# Mutating an antibody against a Streptosporangium oxidoreductase

The target is a TIGR03668 family PPOX class F420-dependent oxidoreductase from Streptosporangium, or possibly one domain of it, and the binder is an antibody Fv of 227 residues. Nothing here is measured in a lab: every structure and every change in binding is a model's prediction.

Target sequence: MVEGVRLDLVEARSRFEAARVARLATVSEDNCPHLVPVTFAVVDEMIAIAIDHKPKSTVRLRRLANIAVNPQVSLLVDEYDDDWDRLWWVRADGHAQVREDGPERTRALEQLIARYGQYQEVPPTGPVILVHVTGWTGWSFR

Starting design: VH: EVQLVESGGGVVQPGRSLRLSCAASGFSLSDYDNHWVRQAPGRGLEWVAVIWGGSGRTHYVDSVKGRFTISRDNSKNTLYLQMNSLRAEDTAVYFCASVGMTDELYFSYWGQGTLVTVSS VL: DIQMTQSPSSLSASVGDRVTITCRASQSILIFLNWYQQKPGKAPNLLIFAASSLESGVPSRFSGSGSGTEFTLTISSLQPEDFAAYYCLQALKTPWTFGQGTRLEIK

A model of the two together, with the target as the first chain:
């Protein structure tokens, strides 16, 4: 039995782009991992993430503060199935920036709004996280 | 029903030590980042130290580094500040204050403060 | 370390006045700026977090604005109970740093 297959760049990116939710990993000032689910859009070599408009969201401020102190982030998309021949995951590694205004934010929001009906109904008004992807890593069981 | 209560302040000579305590009730200290903030008489607020709730790591303002140690005892739900080699400029009211670990980056709870006077 | 410069250091105003207090950070702190009110002999109380978000129970006459390096606290119509000291705090990274404070006197 082969130990699984490394996905090439095109396939890894394709699977990541097809996913609807990723897990965003950031590192706090005290070197603790922080992991949250995010909606996202892939735009060129970037992954865009919107911040919800709720001012007291328990997870929104911490991820922004983490990125401001340490911009290194990872995003993971995977699929579990009891048929292990269907298992795969893709990780994007990169550096994040927070954009509060400007053309990069505007372009990112257009892509996010295009992907999610909830954003078409109530467009995000907060900052956008832009991740410059430095590496894609993908694996599948088959 | 949430309370932070400091104790252990007093008058001491330069070079001596004091240990401050901050007893928490109504919440668990381990679910919060715990800080000390001080205020010299007639002056502004100064952040002193933190112990992070999840990691237990600590950080200090430079003026107290090597002299002060923040710690906590989760079984007693109590935060401590061990203050060694005290100097006149350490004279202040010392407050404990707590920040929620989930997403708060502000002091949600404060104690009433305890006065430390360092004079010969 | 990130330095916070708060102005004015003291301010006298009448009930009903609009009051503005400013803070400047030595480097960008994004939105991680909090405002505290402290009455004599008491611990500080949170007014504003994340630059512009009003804490629960704080009167709507208080508002915050700004991002990056420049921040403002505004009291739109001063009330007698607003006599206090006011402090900004950067909460982006430790050591957290307060502005020098503003003493507000009501005449």
């Amino acid at each position: 039995m082969v130990e699984g297959v490394r996905l090439d760049l095109v396939e890894a990116r394709s699977r990541f782009e097809a996913a609807r939710v990723a897990r965003l990993a950031t590192v706090s000032e005290d070197n603790c991992p922080h992991l949250v689910p995010v909606t996202f859009a892939v735009v060129d070599e970037m992954i865009a993430i919107a911040i919800d408009h709720k001012p007291k969201s328990t997870v929104r401020l911490r991820r922004l503060a983490n990125i401001a102190v340490n911009p290194q982030v990872s995003l993971l998309v995977d699929e579990y199935d009891d048929d292990w021949d269907r298992l795969w995951w893709v990780r994007a590694d990169g550096h994040a920036q927070v954009r509060e205004d400007g053309p990069e934010r505007t372009r990112a929001l257009e892509q996010l709004i295009a992907r999610y009906g909830q954003y078409q109904e109530v467009p995000p008004t907060g900052p956008v996280i832009l991740v410059h992807v430095t590496g894609w890593t993908g694996w599948s069981f088959r | 029903e949430v309370q932070l209560v400091e104790s252990g302040g007093g008058v001491v000579q330069p070079g001596r030590s004091l240990r401050l305590s901050c007893a928490a009730s109504g919440f668990s200290l381990s679910d919060y980042d715990n800080h000390w903030v001080r205020q010299a008489p007639g002056r502004g607020l100064e952040w002193v130290a933190v112990i992070w709730g999840g990691s237990g790591r600590t950080h200090y303002v430079d003026s107290v580094k090597g002299r002060f140690t923040i710690s906590r005892d989760n079984s007693k739900n109590t935060l401590y500040l061990q203050m060694n080699s005290l100097r006149a400029e350490d004279t202040a009211v010392y407050f404990c204050a707590s920040v929620g670990m989930t997403d708060e980056l502000y002091f949600s709870y404060w104690g009433q403060g305890t006065l430390v006077t360092v004079s010969s | 370390d990130i330095q916070m410069t708060q102005s004015p250091s003291s301010l006298s105003a009448s009930v009903g006045d609009r009051v503005t207090i400013t803070c400047r950070a030595s480097q960008s702190i994004l939105i991680f700026l909090n405002w505290y009110q402290q009455k004599p002999g008491k611990a500080p109380n949170l007014l504003i977090f994340a630059a512009s978000s009003l804490e629960s129970g704080v009167p709507s006459r208080f508002s915050g604005s700004g991002s990056g390096t420049e921040f403002t606290l505004t009291i739109s119509s001063l009330q007698p109970e607003d006599f206090a000291a006011y402090y900004c705090l950067q909460a982006l990274k430790t050591p957290w740093t307060f502005g020098q404070g503003t003493r507000l006197e009501i005449k």

Antibody residues carry H: for the heavy chain or L: for the light chain, and target residues have no prefix. Numbering runs sequentially along each chain and follows no antibody scheme.

In the starting design, CDR-H2 meets an acidic target loop. H:W52 lies against E29 and D30, while H:S55 hydrogen bonds to D30 and H:R57 to its backbone. L:T94 joins in with hydrogen bonds to E29. CDR-H3 gathers around the target's R62, largely through backbone hydrogen bonds, and H:D33 forms a salt bridge with the same arginine. The light chain covers a nonpolar helical surface made of L61, L64, A65 and A68, and reaches K56 through L:F49 and L:E55.

Each mutant is made from, and compared with, the best design so far, which I call the parent sequence.

Mutant 1. H:W52N puts a small polar amide in place of the CDR-H2 tryptophan that rests on E29 and D30. The prediction is that it greatly weakens affinity for the target. The model cannot place the antibody reliably, so there are no new contacts to read. A broad, flat ring can cover the backbone and side-chain carbons of even an acidic loop, and asparagine probably offers too little surface for that.

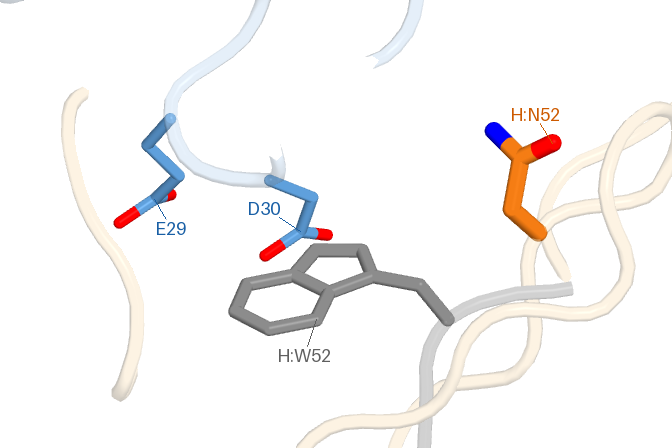
H:W52N beside E29 and D30, with the old side chain in gray, the new one in orange and target residues in blue. These views use one predicted model apiece and draw its polar contacts as dashes; the text follows the consensus of the predictions, so the two can differ.

Mutant 2. H:W52M replaces the same tryptophan, over E29 and D30, with a flexible nonpolar chain. The computed effect on affinity is strongly detrimental. Again no dependable binding arrangement emerges. With a polar and a nonpolar replacement both faring badly, the likely requirement is the size and shape of the ring, and H:W52 stays.

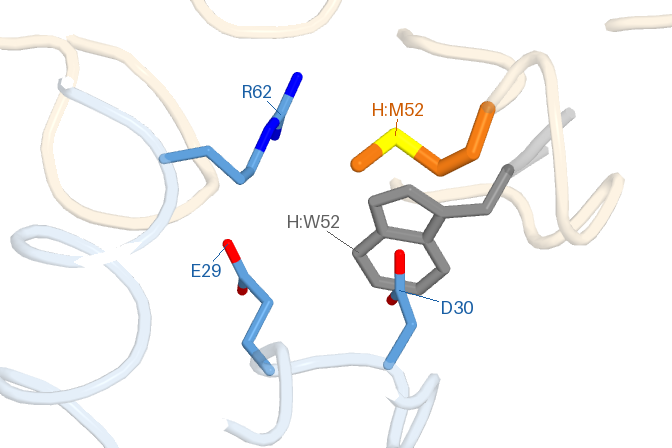
H:W52M with the target's E29, D30 and R62.

Mutant 3. L:L92M changes the CDR-L3 leucine that sits against A65 and A68 to an unbranched methionine. The model's guess is that this weakens binding. Methionine keeps the contact with A68 but loses A65. Alanines make a low, smooth patch on a helix, and leucine's forked tip may span it better.

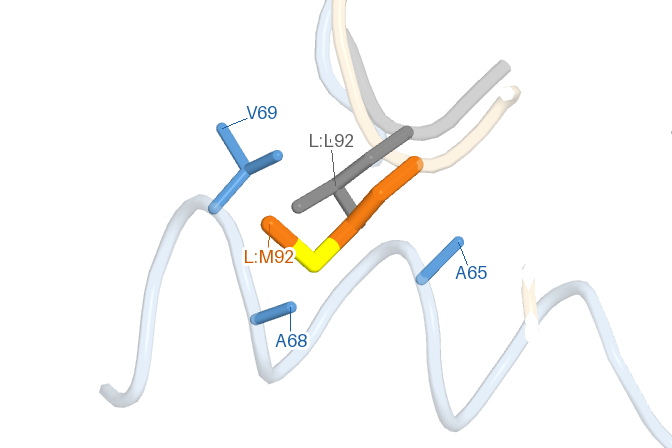
L:L92M next to A65, A68 and V69 of the target.

Mutant 4. L:F49Y adds a hydroxyl to a framework phenylalanine that leans on K56. Incorporating it is not expected to alter affinity much. The tyrosine has no lasting contact with the target, while H:L105 gains packing against R62. Either the ring's contact with K56 is worth little or the changes offset each other. The parent sequence is unchanged.

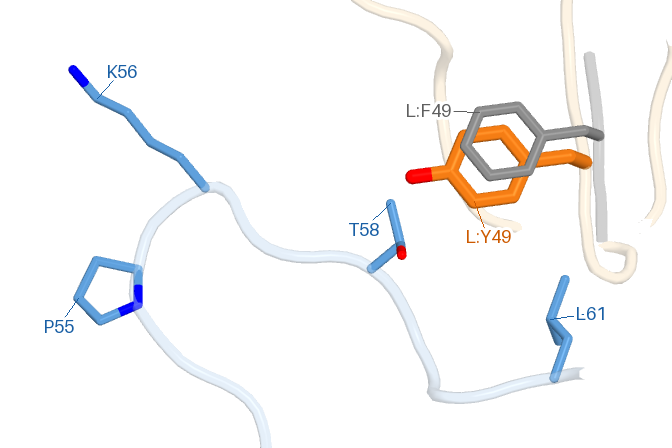
L:F49Y among the target's P55, K56, T58 and L61.

Mutant 5. L:F32R brings arginine to CDR-L1, where phenylalanine covers L61, L64 and A65. After this mutation, the modelled binder holds the target far more loosely than the parent sequence does. Its position on the target is too uncertain to interpret. A plausible cause is that a charged group must shed water to lie on these nonpolar side chains, which offer nothing to pair with it.

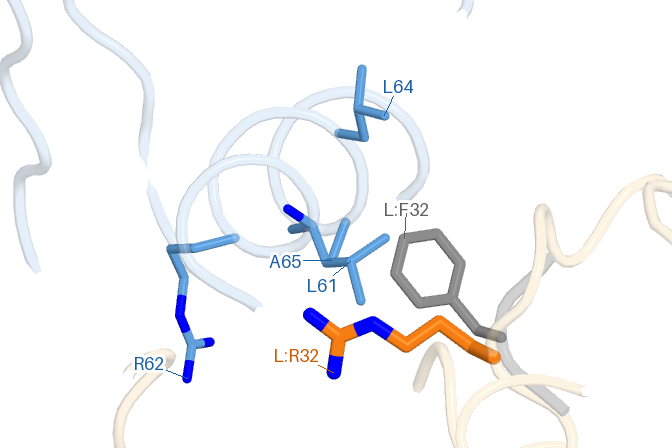
L:F32R with target residues L61, R62, L64 and A65.

Mutant 6. L:F49W enlarges the framework ring that touches K56. This is predicted to leave affinity about as it is. The tryptophan lies against V59 and L61 instead. Phenylalanine, tyrosine and tryptophan make different contacts here with similar results, which suggests that the choice of aromatic matters little. L:F49 stays.

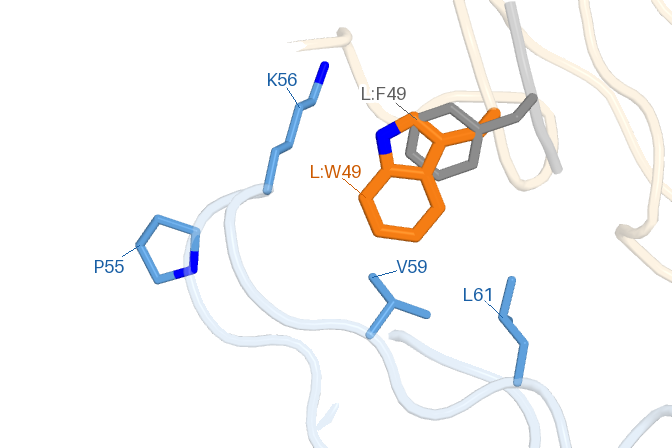
L:F49W near the target's P55, K56, V59 and L61.

Mutant 7. L:L92F swaps the leucine on A65 and A68 for an aromatic ring. The modelled effect on affinity is severely detrimental, and no trustworthy structure of the complex results. Phenylalanine may be too bulky and rigid for the space against the helix. Taken with the methionine result, this suggests that a nonpolar side chain here also needs a fitting shape.

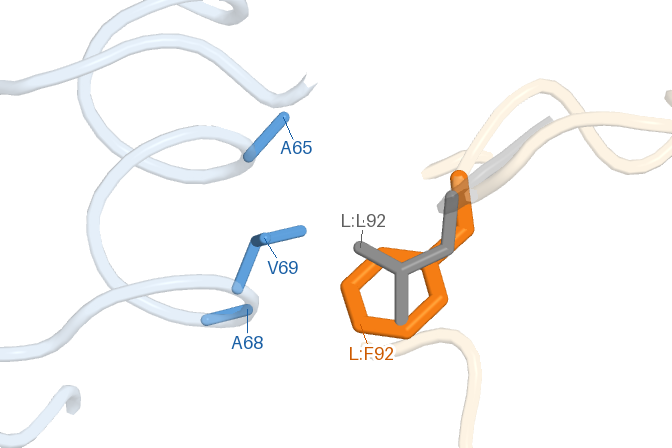
L:L92F alongside target residues A65, A68 and V69.

Mutant 8. H:T102V trades a hydroxyl for a methyl on a CDR-H3 residue that only grazes R62. Going by the prediction, my guess is that binding is essentially unchanged. Valine brushes H34 and R62, and new packing appears between H:R57 and D30 and between H:L105 and R62. The hydroxyl seems dispensable, but the added contacts bring no clear benefit, so the mutation is not kept.

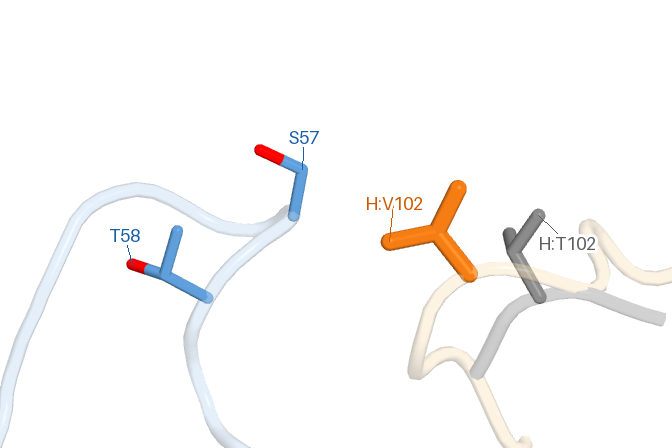
H:T102V with the target's S57 and T58.

Mutant 9. H:H59N replaces a CDR-H2 histidine that is just within reach of E29. Incorporating it should, by the computation, leave affinity much the same. Asparagine touches E29 just as lightly, and H:R57 settles against D30. The position appears peripheral, and the histidine remains.

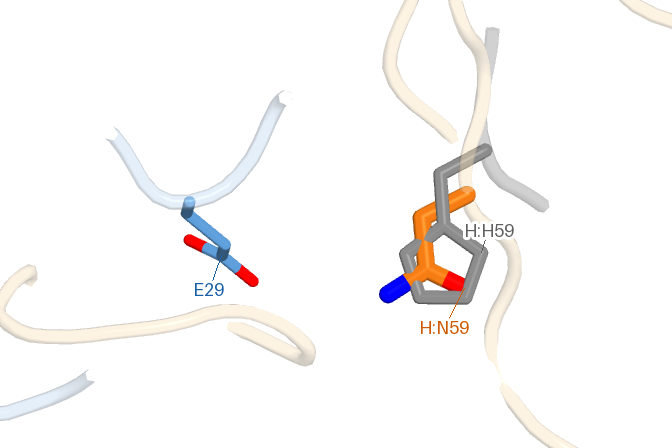
H:H59N beside target residue E29.

Mutant 10. H:R57Y puts tyrosine in place of the CDR-H2 arginine that hydrogen bonds to the backbone of D30. After the change, the binder's predicted grip is much looser than that of the parent sequence. The model finds no convincing way to seat it. Arginine's reach, hydrogen bond donors and positive charge all suit an acidic loop, though this mutant cannot tell us which matters most.

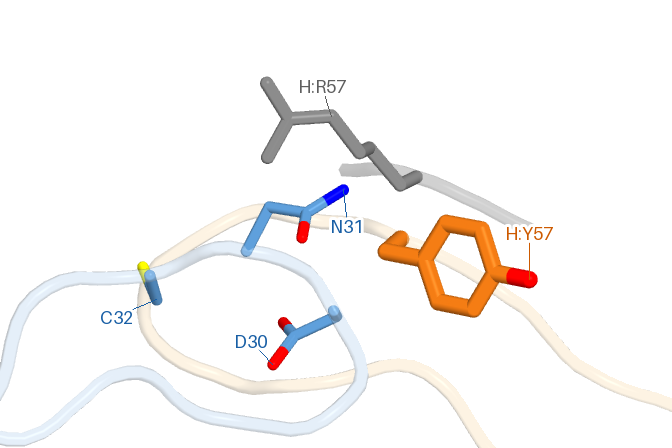
H:R57Y with D30, N31 and C32 of the target.

Mutant 11. L:F32M substitutes methionine for the phenylalanine over L61, L64 and A65. The prediction is that it improves affinity for the target, and it enters the parent sequence. Methionine keeps the same partners, while H:L105 gains packing against R62 and L:I31 against P127. A flexible nonpolar chain may follow the helix more closely than a rigid ring does, letting nearby loops settle.

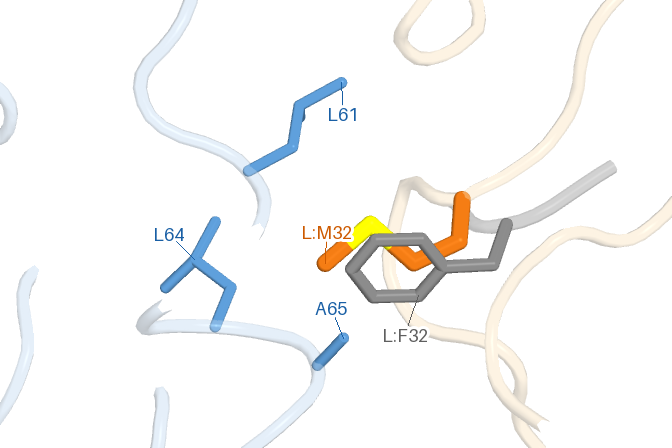
L:F32M against the target's L61, L64 and A65.

Mutant 12. L:M32D turns that methionine, on L61, L64 and A65, into a short acidic residue. The expected effect on affinity is heavily detrimental. Aspartate reaches only L61, and H:D103 loses a hydrogen bond to the L61 backbone. Charges of both signs have now fared poorly here, which points to a need for nonpolar cover. L:M32 stays.

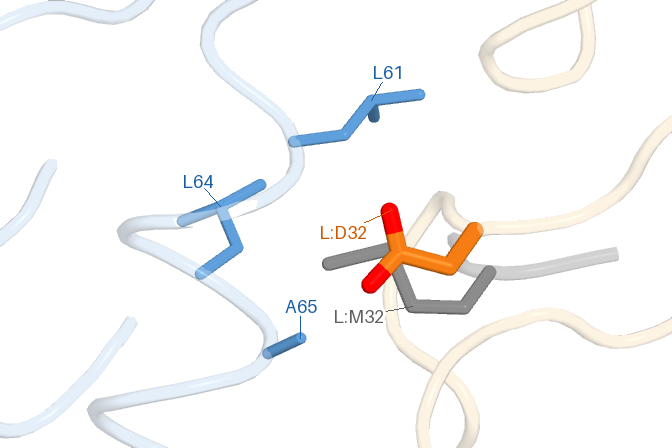
L:M32D with target residues L61, L64 and A65.

Mutant 13. H:L105D introduces aspartate in CDR-H3, where leucine presses on L61 and R62. The model's guess is that this strengthens binding, so it joins L:F32M in the parent sequence. The aspartate itself only skims T58, but the contacts around it reorganize. H:M101 gains packing against L61 and a backbone hydrogen bond to R62, and H:S55 closes onto D30. Lost are the H:D33 salt bridge with R62, the H:G100 backbone hydrogen bond to R62 and the H:D103 bond to the L61 backbone. The benefit probably comes from this different seating of the loop.

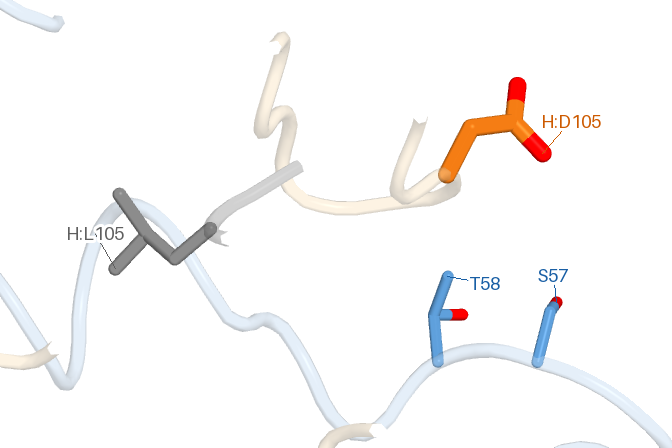
H:L105D near the target's S57 and T58, with the old binder laid onto the new pose.

Mutant 14. H:D105T exchanges the aspartate at the edge of T58 for a neutral, branched threonine. Incorporating it is predicted to reduce affinity sharply. The binder shifts, and threonine lies against L61 and R62 as leucine did. The contacts lost in the previous mutant return, and those gained disappear. This reversal supports the idea that aspartate favors a better overall arrangement, even at the price of a salt bridge. H:D105 is retained.

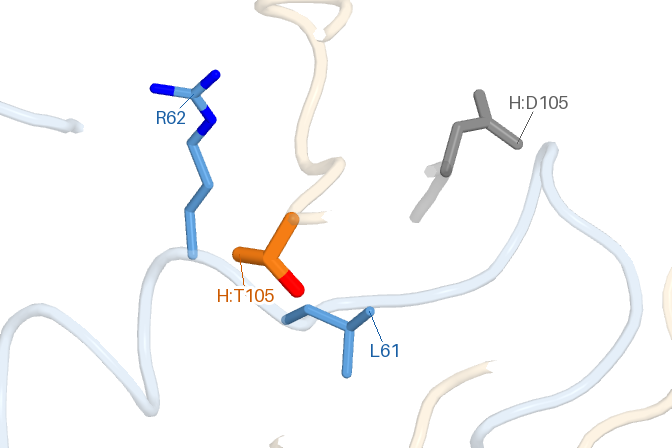
H:D105T by the target's L61 and R62, with the old binder overlaid on the new pose.

Mutant 15. L:K93S shortens a CDR-L3 lysine that rests against V69. After this mutation, the modelled binder holds on about as tightly as the parent sequence does. Serine makes only glancing contact with E29 and V69, so the lysine's packing probably contributes little. The mutation is not carried forward.

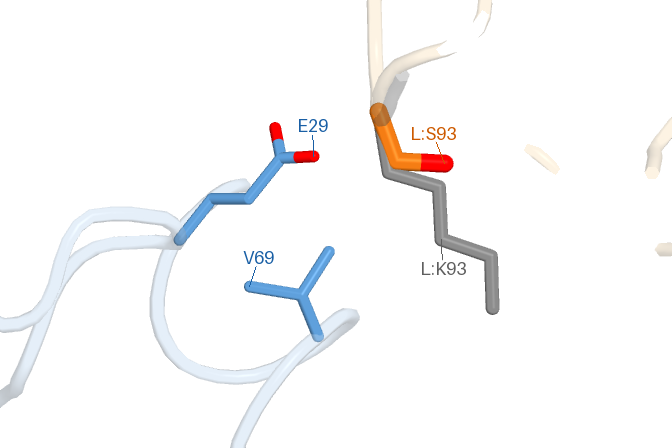
L:K93S with the target's E29 and V69.

Mutant 16. H:G100K adds a long, positively charged side chain at a CDR-H3 glycine that now has no stable target contact. It is computed to improve affinity and becomes part of the parent sequence. The lysine makes no lasting contact either, and a hydrogen bond between the backbones of H:T102 and R62 is lost, so the contacts do not explain the gain. Replacing glycine might restrain the loop in a useful shape, but that is conjecture.

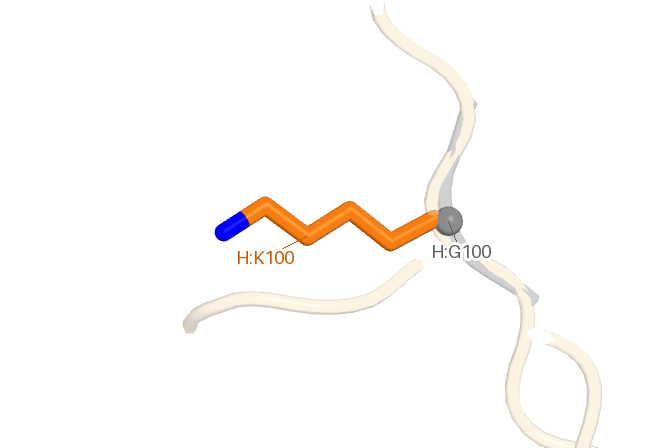
H:G100K, with no target residue near enough to be drawn.

Mutant 17. L:K93S again removes the lysine beside V69, this time with H:G100K present. No appreciable effect on affinity is expected. Serine once more brushes E29 and V69. H:T102 regains its backbone bond with R62, while H:D103 loses a backbone hydrogen bond to T58. The similar result in both backgrounds suggests a tolerant position, and L:K93 stays.

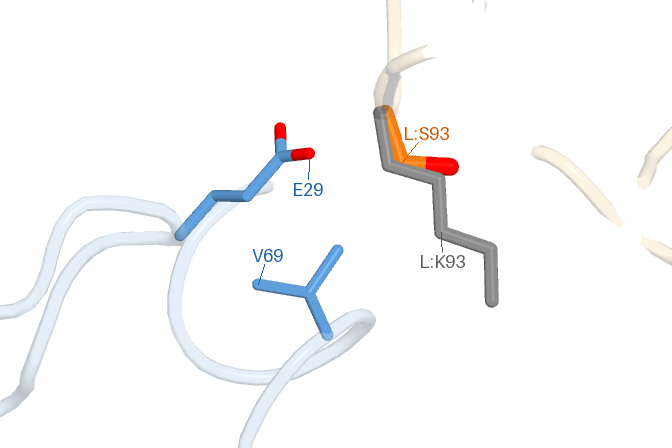
L:K93S shown next to target residues E29 and V69.

The best design overall is H:G100K/H:L105D/L:F32M. It is predicted to bind far better than the starting design, and its interface is modelled with confidence.

Final design: VH: EVQLVESGGGVVQPGRSLRLSCAASGFSLSDYDNHWVRQAPGRGLEWVAVIWGGSGRTHYVDSVKGRFTISRDNSKNTLYLQMNSLRAEDTAVYFCASVKMTDEDYFSYWGQGTLVTVSS VL: DIQMTQSPSSLSASVGDRVTITCRASQSILIMLNWYQQKPGKAPNLLIFAASSLESGVPSRFSGSGSGTEFTLTISSLQPEDFAAYYCLQALKTPWTFGQGTRLEIK

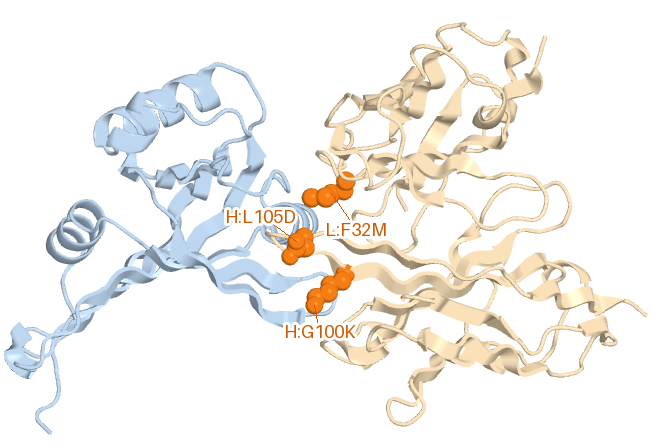
The whole final complex, with the target in pale blue, the binder in pale orange and the side chains that differ from the start as orange spheres.

So what does this target want from a binder? At its acidic E29 and D30 loop, the predictions favor a broad aromatic surface flanked by hydrogen bonding groups: tryptophan at H:52 and arginine at H:57, supported by H:S55 and L:T94, neither of which is varied here. On the helical face from L61 to V69, they favor nonpolar side chains of moderate size and suitable shape, with methionine at L:32 and leucine at L:92. L:L30, L:I31, L:A50 and H:Y106 add to the cover over L61 and L64.

Around R62, the predictions seem to reward the arrangement of CDR-H3 as a whole. Aspartate at H:105 and lysine at H:100 are favored despite little or no direct contact. Their neighbors engage the target: H:M101 meets L61 and R62, and H:D103 hydrogen bonds to the target backbone and forms a salt bridge with R63.

The predictions argue against shrinking H:W52, putting tyrosine at H:57, placing a charge at L:32, trading L:L92 for methionine or phenylalanine, and returning H:105 to a residue that lies on L61 and R62. The substitutions tried at L:49, L:93, H:59 and H:102 make little predicted difference, even when they add contacts.